# Designing a minibinder against an STM3941 family protein

The binder covers a surface where two target helices lie beside several strands and loops. Leucine, alanine, methionine and aromatic side chains offer nonpolar patches there, interspersed with polar amides. The target is an STM3941 family protein from Streptococcus, possibly a single domain of it, and the binder has 64 residues in three helices.

Target sequence: MLFKRIFTSHSLLIVDEQGMTDHSSALALGFVPWEDIENVQLRHMLNQTFISVSVKDQEAYLAKMSTLQRNATKANLKMGYPLINITLNTSGKNPRTVYQEIEDQFGHFYRK

Starting binder: VIEIFNEFTKDLSPELRKRAKKAFEKVIKKVADYLPDSEESSEEKEKKALFFFLNFDLSELLSQ

Structure prediction before any mutation:
Amino acid sequence: MLFKRIFTSHSLLIVDEQGMTDHSSALALGFVPWEDIENVQLRHMLNQTFISVSVKDQEAYLAKMSTLQRNATKANLKMGYPLINITLNTSGKNPRTVYQEIEDQFGHFYRK
Amino acid sequence: VIEIFNEFTKDLSPELRKRAKKAFEKVIKKVADYLPDSEESSEEKEKKALFFFLNFDLSELLSQ
Repeated sequence: MLFKRIFTSHSLLIVDEQGMTDHSSALALGFVPWEDIENVQLRHMLNQTFISVSVKDQEAYLAKMSTLQRNATKANLKMGYPLINITLNTSGKNPRTVYQEIEDQFGHFYRK
Repeated sequence: VIEIFNEFTKDLSPELRKRAKKAFEKVIKKVADYLPDSEESSEEKEKKALFFFLNFDLSELLSQ
């Protein structure tokens, strides 16, 4: 059983064969299994680059969030942004490189 | 966008709400400085500011 793992500084993001574990922001949900993930995108805004993740069942994810997380996430959704936004600006890693490794090593889990 | 921000902050303590409002206003100015010639409406710029605040600045605000 082979697995690959992607770490950022201070373990803000862990990616393996089971899914993605996000601890990069106050909105982070922790572990998200690949079966729940619809797509992973690299996005740019202002001078920041970040990784956005869409899930198949947004309502299920909203239901398990804290009040603060849910309210902030609903605000993002109302503005047309994805449910999960991984912010690696403090990680010491280049978000483009991390995104590319995710696509290369784990893209088969969510791309069709 | 202001309505969305107000909804988000309604459950915060009075002190945290005040700090959040100040932080958001600073981000609005930052967005204006980055996108002065943008064809985007004021609403679109405010959406970008709110997104940036929620995803990049909020963690720092809460850690204080």

All structures and outcomes here are computed, not measured. Each step edits the reference, the best design so far, and is compared with it.

## Step 1

Problem: Binder Glu46 has no steady target contact, while Phe52, also in helix 3, rests against target Leu46 and Gln48. What is the predicted verdict on E46L+F52L?

Solution: Beneficial, and this becomes the reference. Binder Leu52 touches target Met45 and Leu46, while position 46 stays clear. Leucine may fit this aliphatic patch better, though neither edit is tested alone.

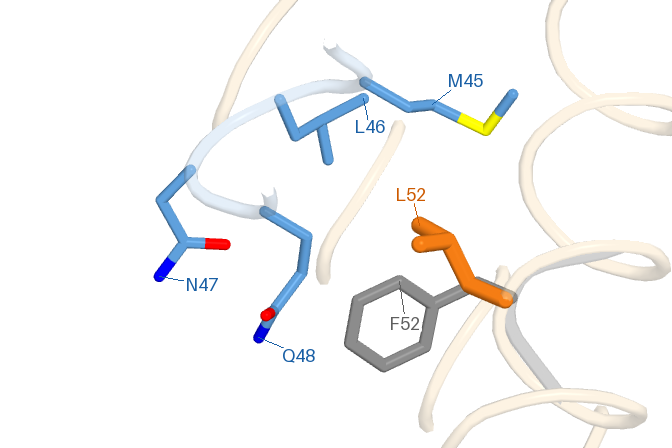
F52L near target Met45, Leu46 and Gln48, with the old side chain gray, the new one orange and target residues blue. Each close-up shows one of several predicted models, with close polar atoms joined by dashes; only those that persist from model to model count as bonds in the text.

## Step 2

Problem: Binder Val1 grazes target Met79, and Phe8 in helix 1 lies against target Leu68, Asn71 and Ala72. Is the predicted effect of V1M+F8I on affinity positive, negative or null?

Solution: Negative. Met1 reaches target Met79, but Ile8 misses target Leu68, and binder Asp11 loses its hydrogen bond to target Asn71. Isoleucine may be too short to replace the ring.

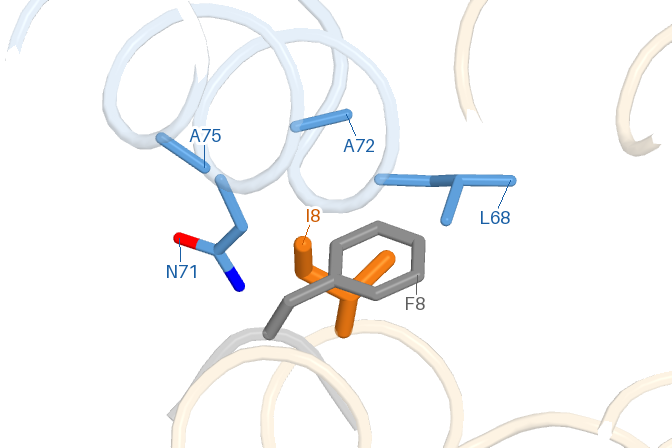
F8I beside target Leu68, Asn71 and Ala72.

## Step 3

Problem: Binder Leu35 brushes target Leu46, Leu50 meets target Met79, and Phe56 covers target Gln48, Thr87 and Asn89. With L35F+L50K+F56P, is the binder predicted to become less sticky?

Solution: Yes, far less sticky. No reliable pose emerges. Proline could disrupt helix 3, and lysine puts charge at a nonpolar contact.

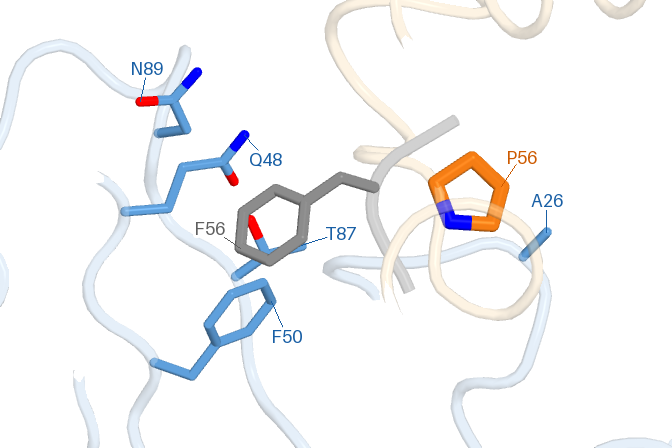
F56P with target Gln48, Thr87 and Asn89.

## Step 4

Problem: Binder Leu12 skims target Leu68, Asp33 lacks steady contact, and Phe56 touches target Gln48, Thr87 and Asn89. Does L12M+D33E+F56V show enhanced predicted affinity over the reference?

Solution: Yes, enhanced, and all three edits carry forward. Met12 and Glu33 leave contacts unchanged, while binder Val56 and Leu52 now meet target Phe50. Compact nonpolar packing on that ring is a plausible, unisolated cause.

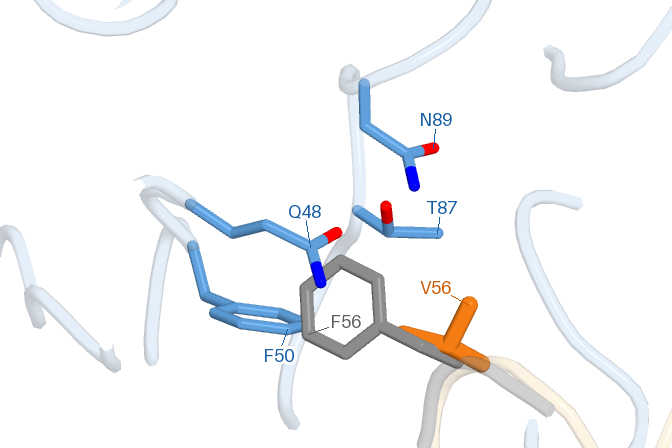
F56V near target Gln48, Phe50, Thr87 and Asn89.

## Step 5

Problem: Binder Tyr34 in helix 2 lies on target Leu46 and Asn47, and Leu50 touches target Met79. What is the predicted verdict on Y34I+L50W?

Solution: Strongly detrimental. The binder's placement becomes uncertain, so contacts cannot explain it. Tryptophan might crowd the interface, or isoleucine might cover the target loop poorly.

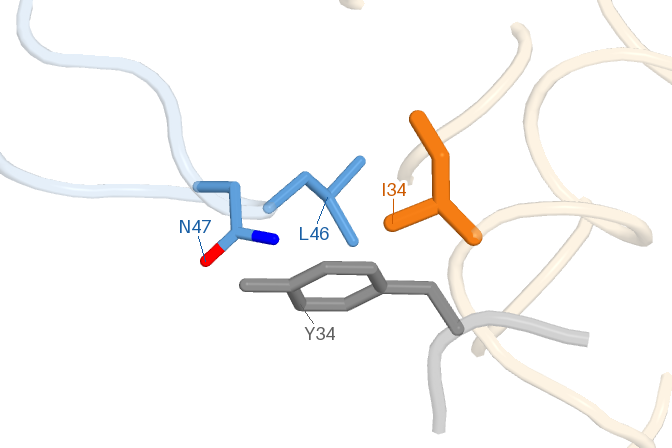
Y34I with target Leu46 and Asn47.

## Step 6

Problem: Binder Ile4 contacts target Ala75 and Lys78, and Tyr34 contacts target Leu46 and Asn47. Is the predicted effect of I4V+Y34W positive, negative or null?

Solution: Negative. Trp34 keeps both partners, but Val4 retains only target Ala75. The shorter side chain may leave this target helix less well covered.

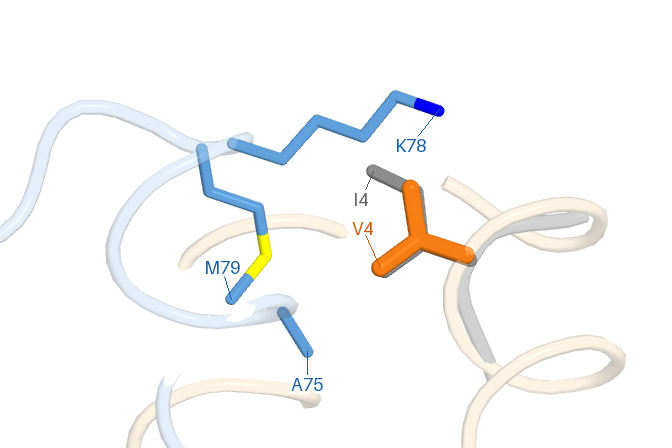
I4V beside target Ala75 and Lys78.

## Step 7

Problem: Binder Leu58 grazes target Leu27, Ser59 hydrogen-bonds to the target's Ala26 backbone, and Leu62 meets target Leu68. With L58V+S59A+L62Y, is the binder predicted to become less sticky?

Solution: Yes, less sticky. Tyr62 keeps its partner and Val58 makes only glancing contacts. Ala59 lacks the hydroxyl for its hydrogen bond, and binder Asp11 loses its bond to target Asn71. These losses may contribute.

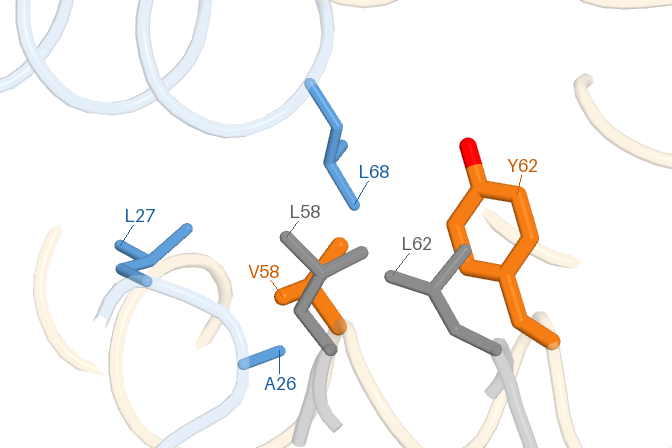
L62Y and L58V near target Ala26, Leu27 and Leu68.

## Step 8

Problem: Binder Tyr34 touches target Leu46 and Asn47, while Phe51 in helix 3 nestles among target Met45, Phe50, Tyr81 and Asn85. Does Y34F+F51Q show enhanced predicted affinity?

Solution: No, greatly diminished. Phe34 loses target Asn47. Gln51 hydrogen-bonds to the target's Met79 backbone but loses target Phe50 and Asn85. An amide probably replaces a ring poorly in this largely nonpolar pocket.

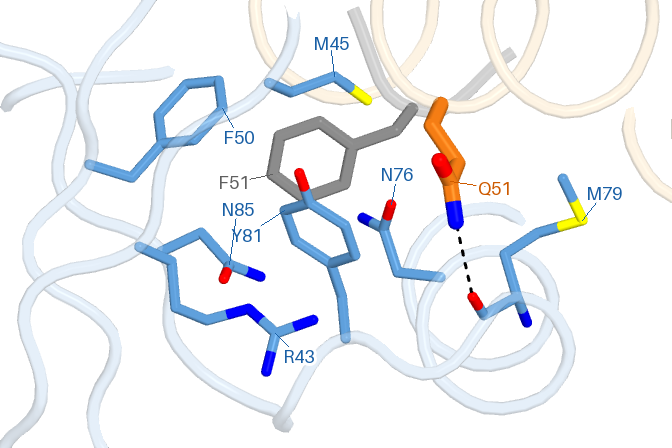
F51Q among target Met45, Phe50, Met79, Tyr81 and Asn85.

## Step 9

Problem: Binder Lys47 leans on target Met79, and Val56 on target Phe50. What is the predicted verdict on K47G+V56S?

Solution: Strongly detrimental. Gly47 only skims the target, and Ser56 trades its packing for a hydrogen bond to target Gln48. Both edits remove nonpolar surface, and glycine may also loosen helix 3.

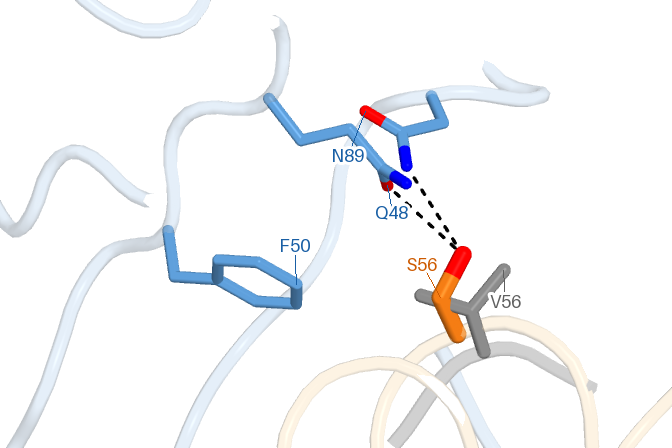
V56S near target Gln48 and Phe50.

## Step 10

Problem: Binder Lys47 contacts target Met79, and Phe51 sits among target Met45, Phe50, Tyr81 and Asn85. Is the predicted effect of K47Y+F51A positive, negative or null?

Solution: Strongly negative. Tyr47 keeps its partner. Ala51 touches target Met45, Met79 and Tyr81 but, like glutamine earlier, misses Phe50 and Asn85, probably leaving the pocket underfilled.

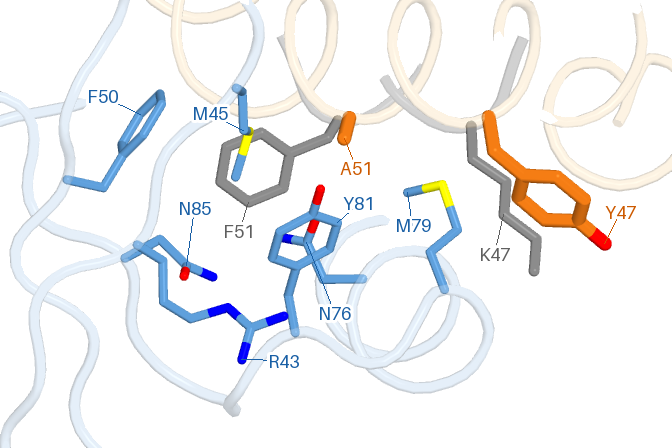
F51A and K47Y near target Met45, Phe50, Met79 and Tyr81.

## Step 11

Problem: Neither binder Thr9 in helix 1 nor Ala20 in helix 2 steadily touches the target. With T9L+A20S, is the binder predicted to become less sticky?

Solution: No, it is predicted to become stickier, and this is the new reference. Neither new residue gains a steady contact, so the interface offers no explanation. Leucine favors helices more than threonine does and might steady the fold.

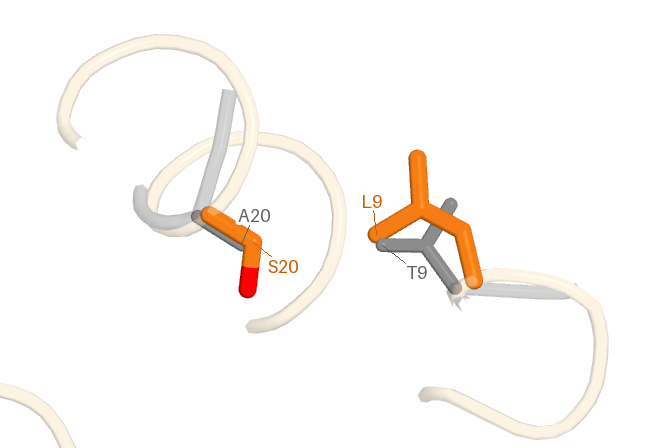
T9L and A20S, with no target residue close enough to draw.

## Step 12

Problem: Binder Tyr34 covers target Leu46 and Asn47, Lys45 has no steady partner, and Ser59 bonds to the target's Ala26 backbone. Does Y34E+K45I+S59D show enhanced predicted affinity?

Solution: No, greatly diminished. Glu34 only brushes its partners, Ile45 and Asp59 have no steady contact, and binder Leu62 leaves target Leu68. The carboxylates seem ill suited to a leucine surface and a backbone contact.

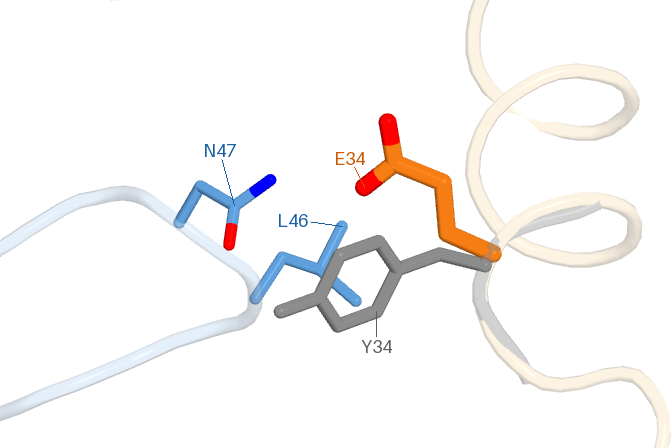
Y34E beside target Leu46 and Asn47.

## Step 13

Problem: Binder Lys30 in helix 2, and Ser42 and Asp57 in helix 3, all lack steady target contacts. What is the predicted verdict on K30R+S42E+D57H?

Solution: Neutral, so the reference stays. The replacements also remain clear of the target, which may explain why these polar swaps are tolerated.

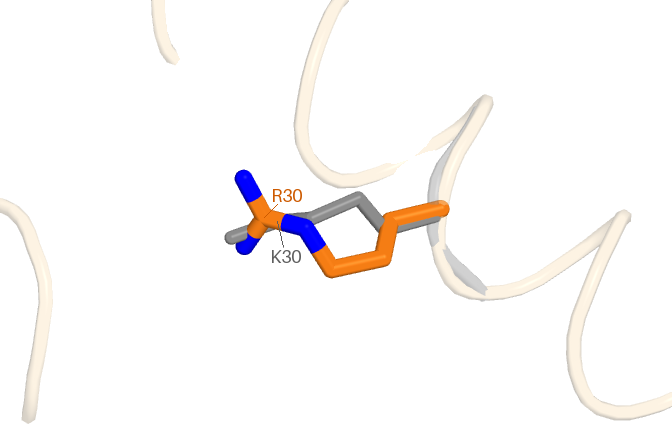
K30R, with no target residue within drawing range.

## Step 14

Problem: Binder Ala32 has no steady target contact, and Ser59 bonds to the target's Ala26 backbone. Is the predicted effect of A32S+S59D positive, negative or null?

Solution: Negative. Ser32 stays clear, while Asp59 keeps the hydrogen bond this time and also touches target Ser25. Contacts do not explain the decline, though charge near the loop or a weakened helix 2 might.

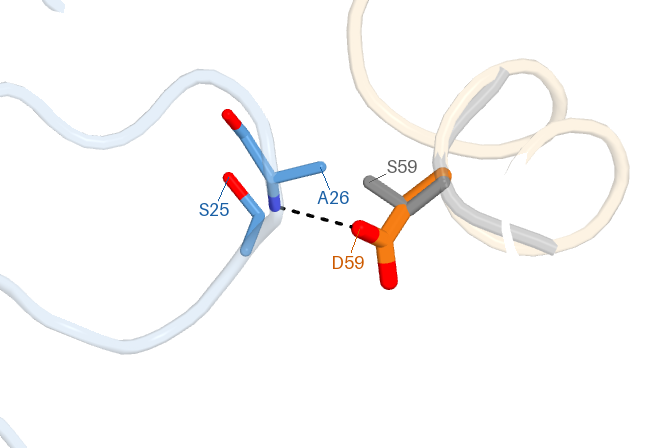
S59D beside target Ser25 and Ala26.

## Step 15

Problem: Binder Ile4 touches target Ala75 and Lys78, Val31 touches target Leu46, and Phe51 occupies the pocket by target Phe50. With I4L+V31Q+F51I, is the binder predicted to become less sticky?

Solution: Yes, far less sticky. Leu4 exchanges target Ala75 for Met79, and Gln31 keeps its partner. Ile51 loses target Phe50 and Asn85, suggesting that the pocket needs a ring's reach as well as hydrophobicity.

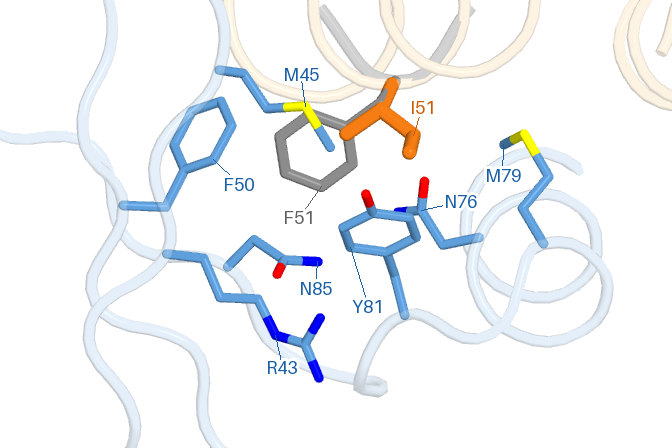
F51I among target Met45, Phe50, Met79, Tyr81 and Asn85.

## Step 16

Problem: Binder Asp11, in the loop after helix 1, touches target Thr67 and hydrogen-bonds to Asn71, while Val56 meets target Phe50. Does D11K+V56A show enhanced predicted affinity?

Solution: No, diminished. Ala56 still reaches the ring, but Lys11 merely grazes its partners. Losing the carboxylate's hydrogen bond, valine's bulk or both could be responsible.

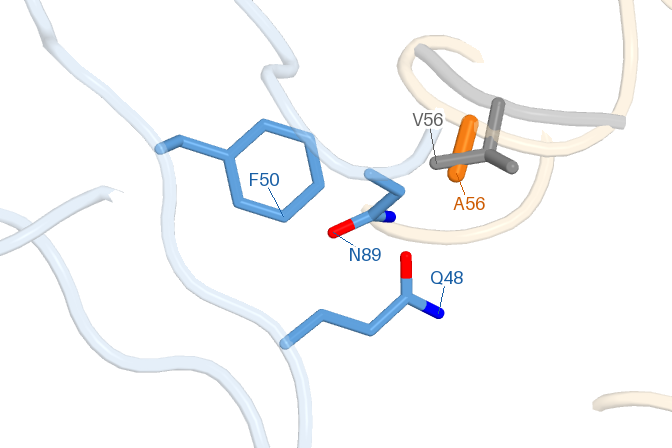
V56A near target Gln48 and Phe50.

## Step 17

Problem: Binder Tyr34 rests on target Leu46 and Asn47, and Leu50 on target Met79. What is the predicted verdict on Y34L+L50F?

Solution: Detrimental. Binder Phe50 adds target Ala75, but Leu34 loses target Asn47. Tyrosine's polar-tipped ring may better suit this mixed loop, or the extra bulk at position 50 may fit poorly.

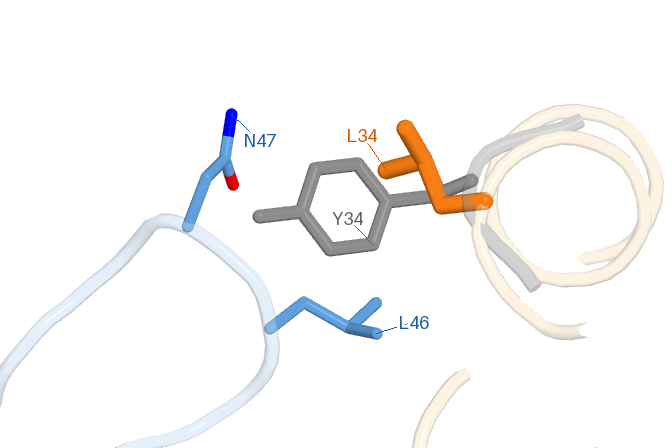
Y34L beside target Leu46 and Asn47.

## Step 18

Problem: Binder Phe8 touches target Leu68, Asn71 and Ala72, Asp11 bonds to target Asn71, and Leu62 contacts target Leu68. Is the predicted effect of F8I+D11L+L62D positive, negative or null?

Solution: Strongly negative. Ile8 and Asp62 both miss target Leu68. Leu11 reaches it but gives up the hydrogen bond. The binder probably grips this target helix less well.

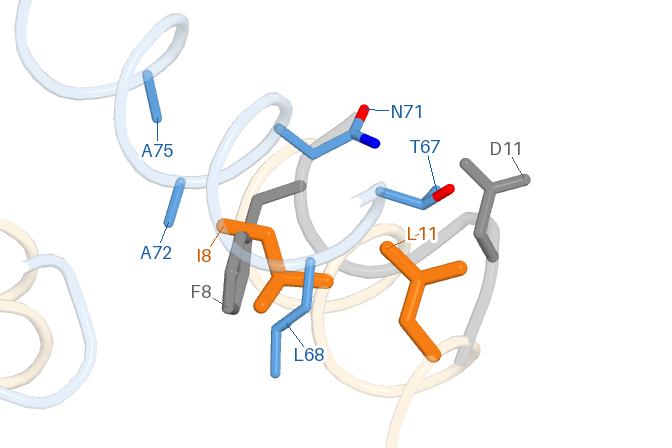
F8I and D11L near target Thr67, Leu68, Asn71 and Ala72.

## Step 19

Problem: Binder Phe8 and Leu54 both touch target Ala72, and Val31 touches target Leu46. With F8W+V31L+L54Y, is the binder predicted to become less sticky?

Solution: Yes, far less sticky. No dependable pose is found. Every edit adds bulk, so crowding, especially around target Ala72, is plausible.

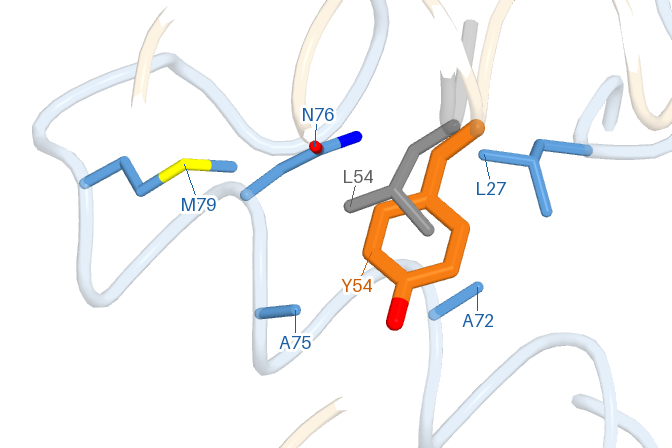
L54Y with target Leu27, Ala72, Ala75 and Asn76.

## The resulting design

The best design comes from step 11 and carries T9L+L12M+A20S+D33E+E46L+F52L+F56V. It is predicted to bind far better than the start, with a confidently modelled interface.

Final binder: VIEIFNEFLKDMSPELRKRSKKAFEKVIKKVAEYLPDSEESSEEKLKKALFLFLNVDLSELLSQ

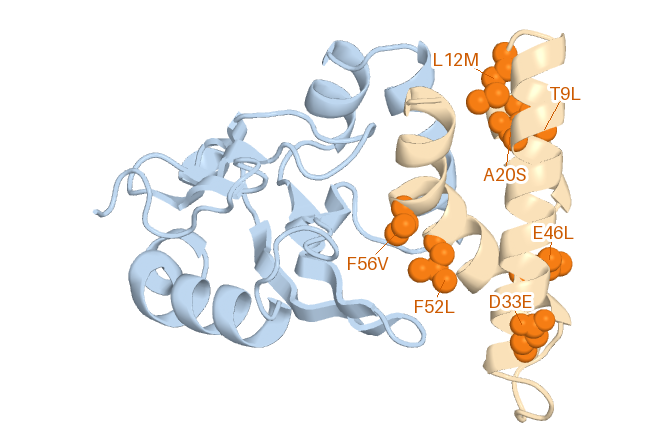
The final complex, with the target pale blue, the binder pale orange and changed side chains as orange spheres.

## What this target wants

Since edits come in groups, each preference is an inference. The predictions favor an aromatic anchor, binder Phe51, among target Met45, Phe50, Tyr81 and Asn85, with compact Leu52 and Val56 also covering that phenylalanine.

Along the target's helices, they favor binder Phe8 and Leu62 on Leu68, Ile4 on Ala75 and Lys78, Leu54 on Ala72, and Leu50 and the long chain of Lys47 on Met79. Binder Val31 and Tyr34 cover target Leu46, with the tyrosine reaching Asn47.

The modelled hydrogen bonds to keep join binder Asp11 to target Asn71, binder Asn55 (never edited) to target Asn76, and binder Ser59 to the target's Ala26 backbone.

The predictions discourage nonaromatic residues at binder positions 8 and 51, large rings at 50 and 54, carboxylates at 34, 59 and 62, shrinking Val56, and proline or glycine in helix 3.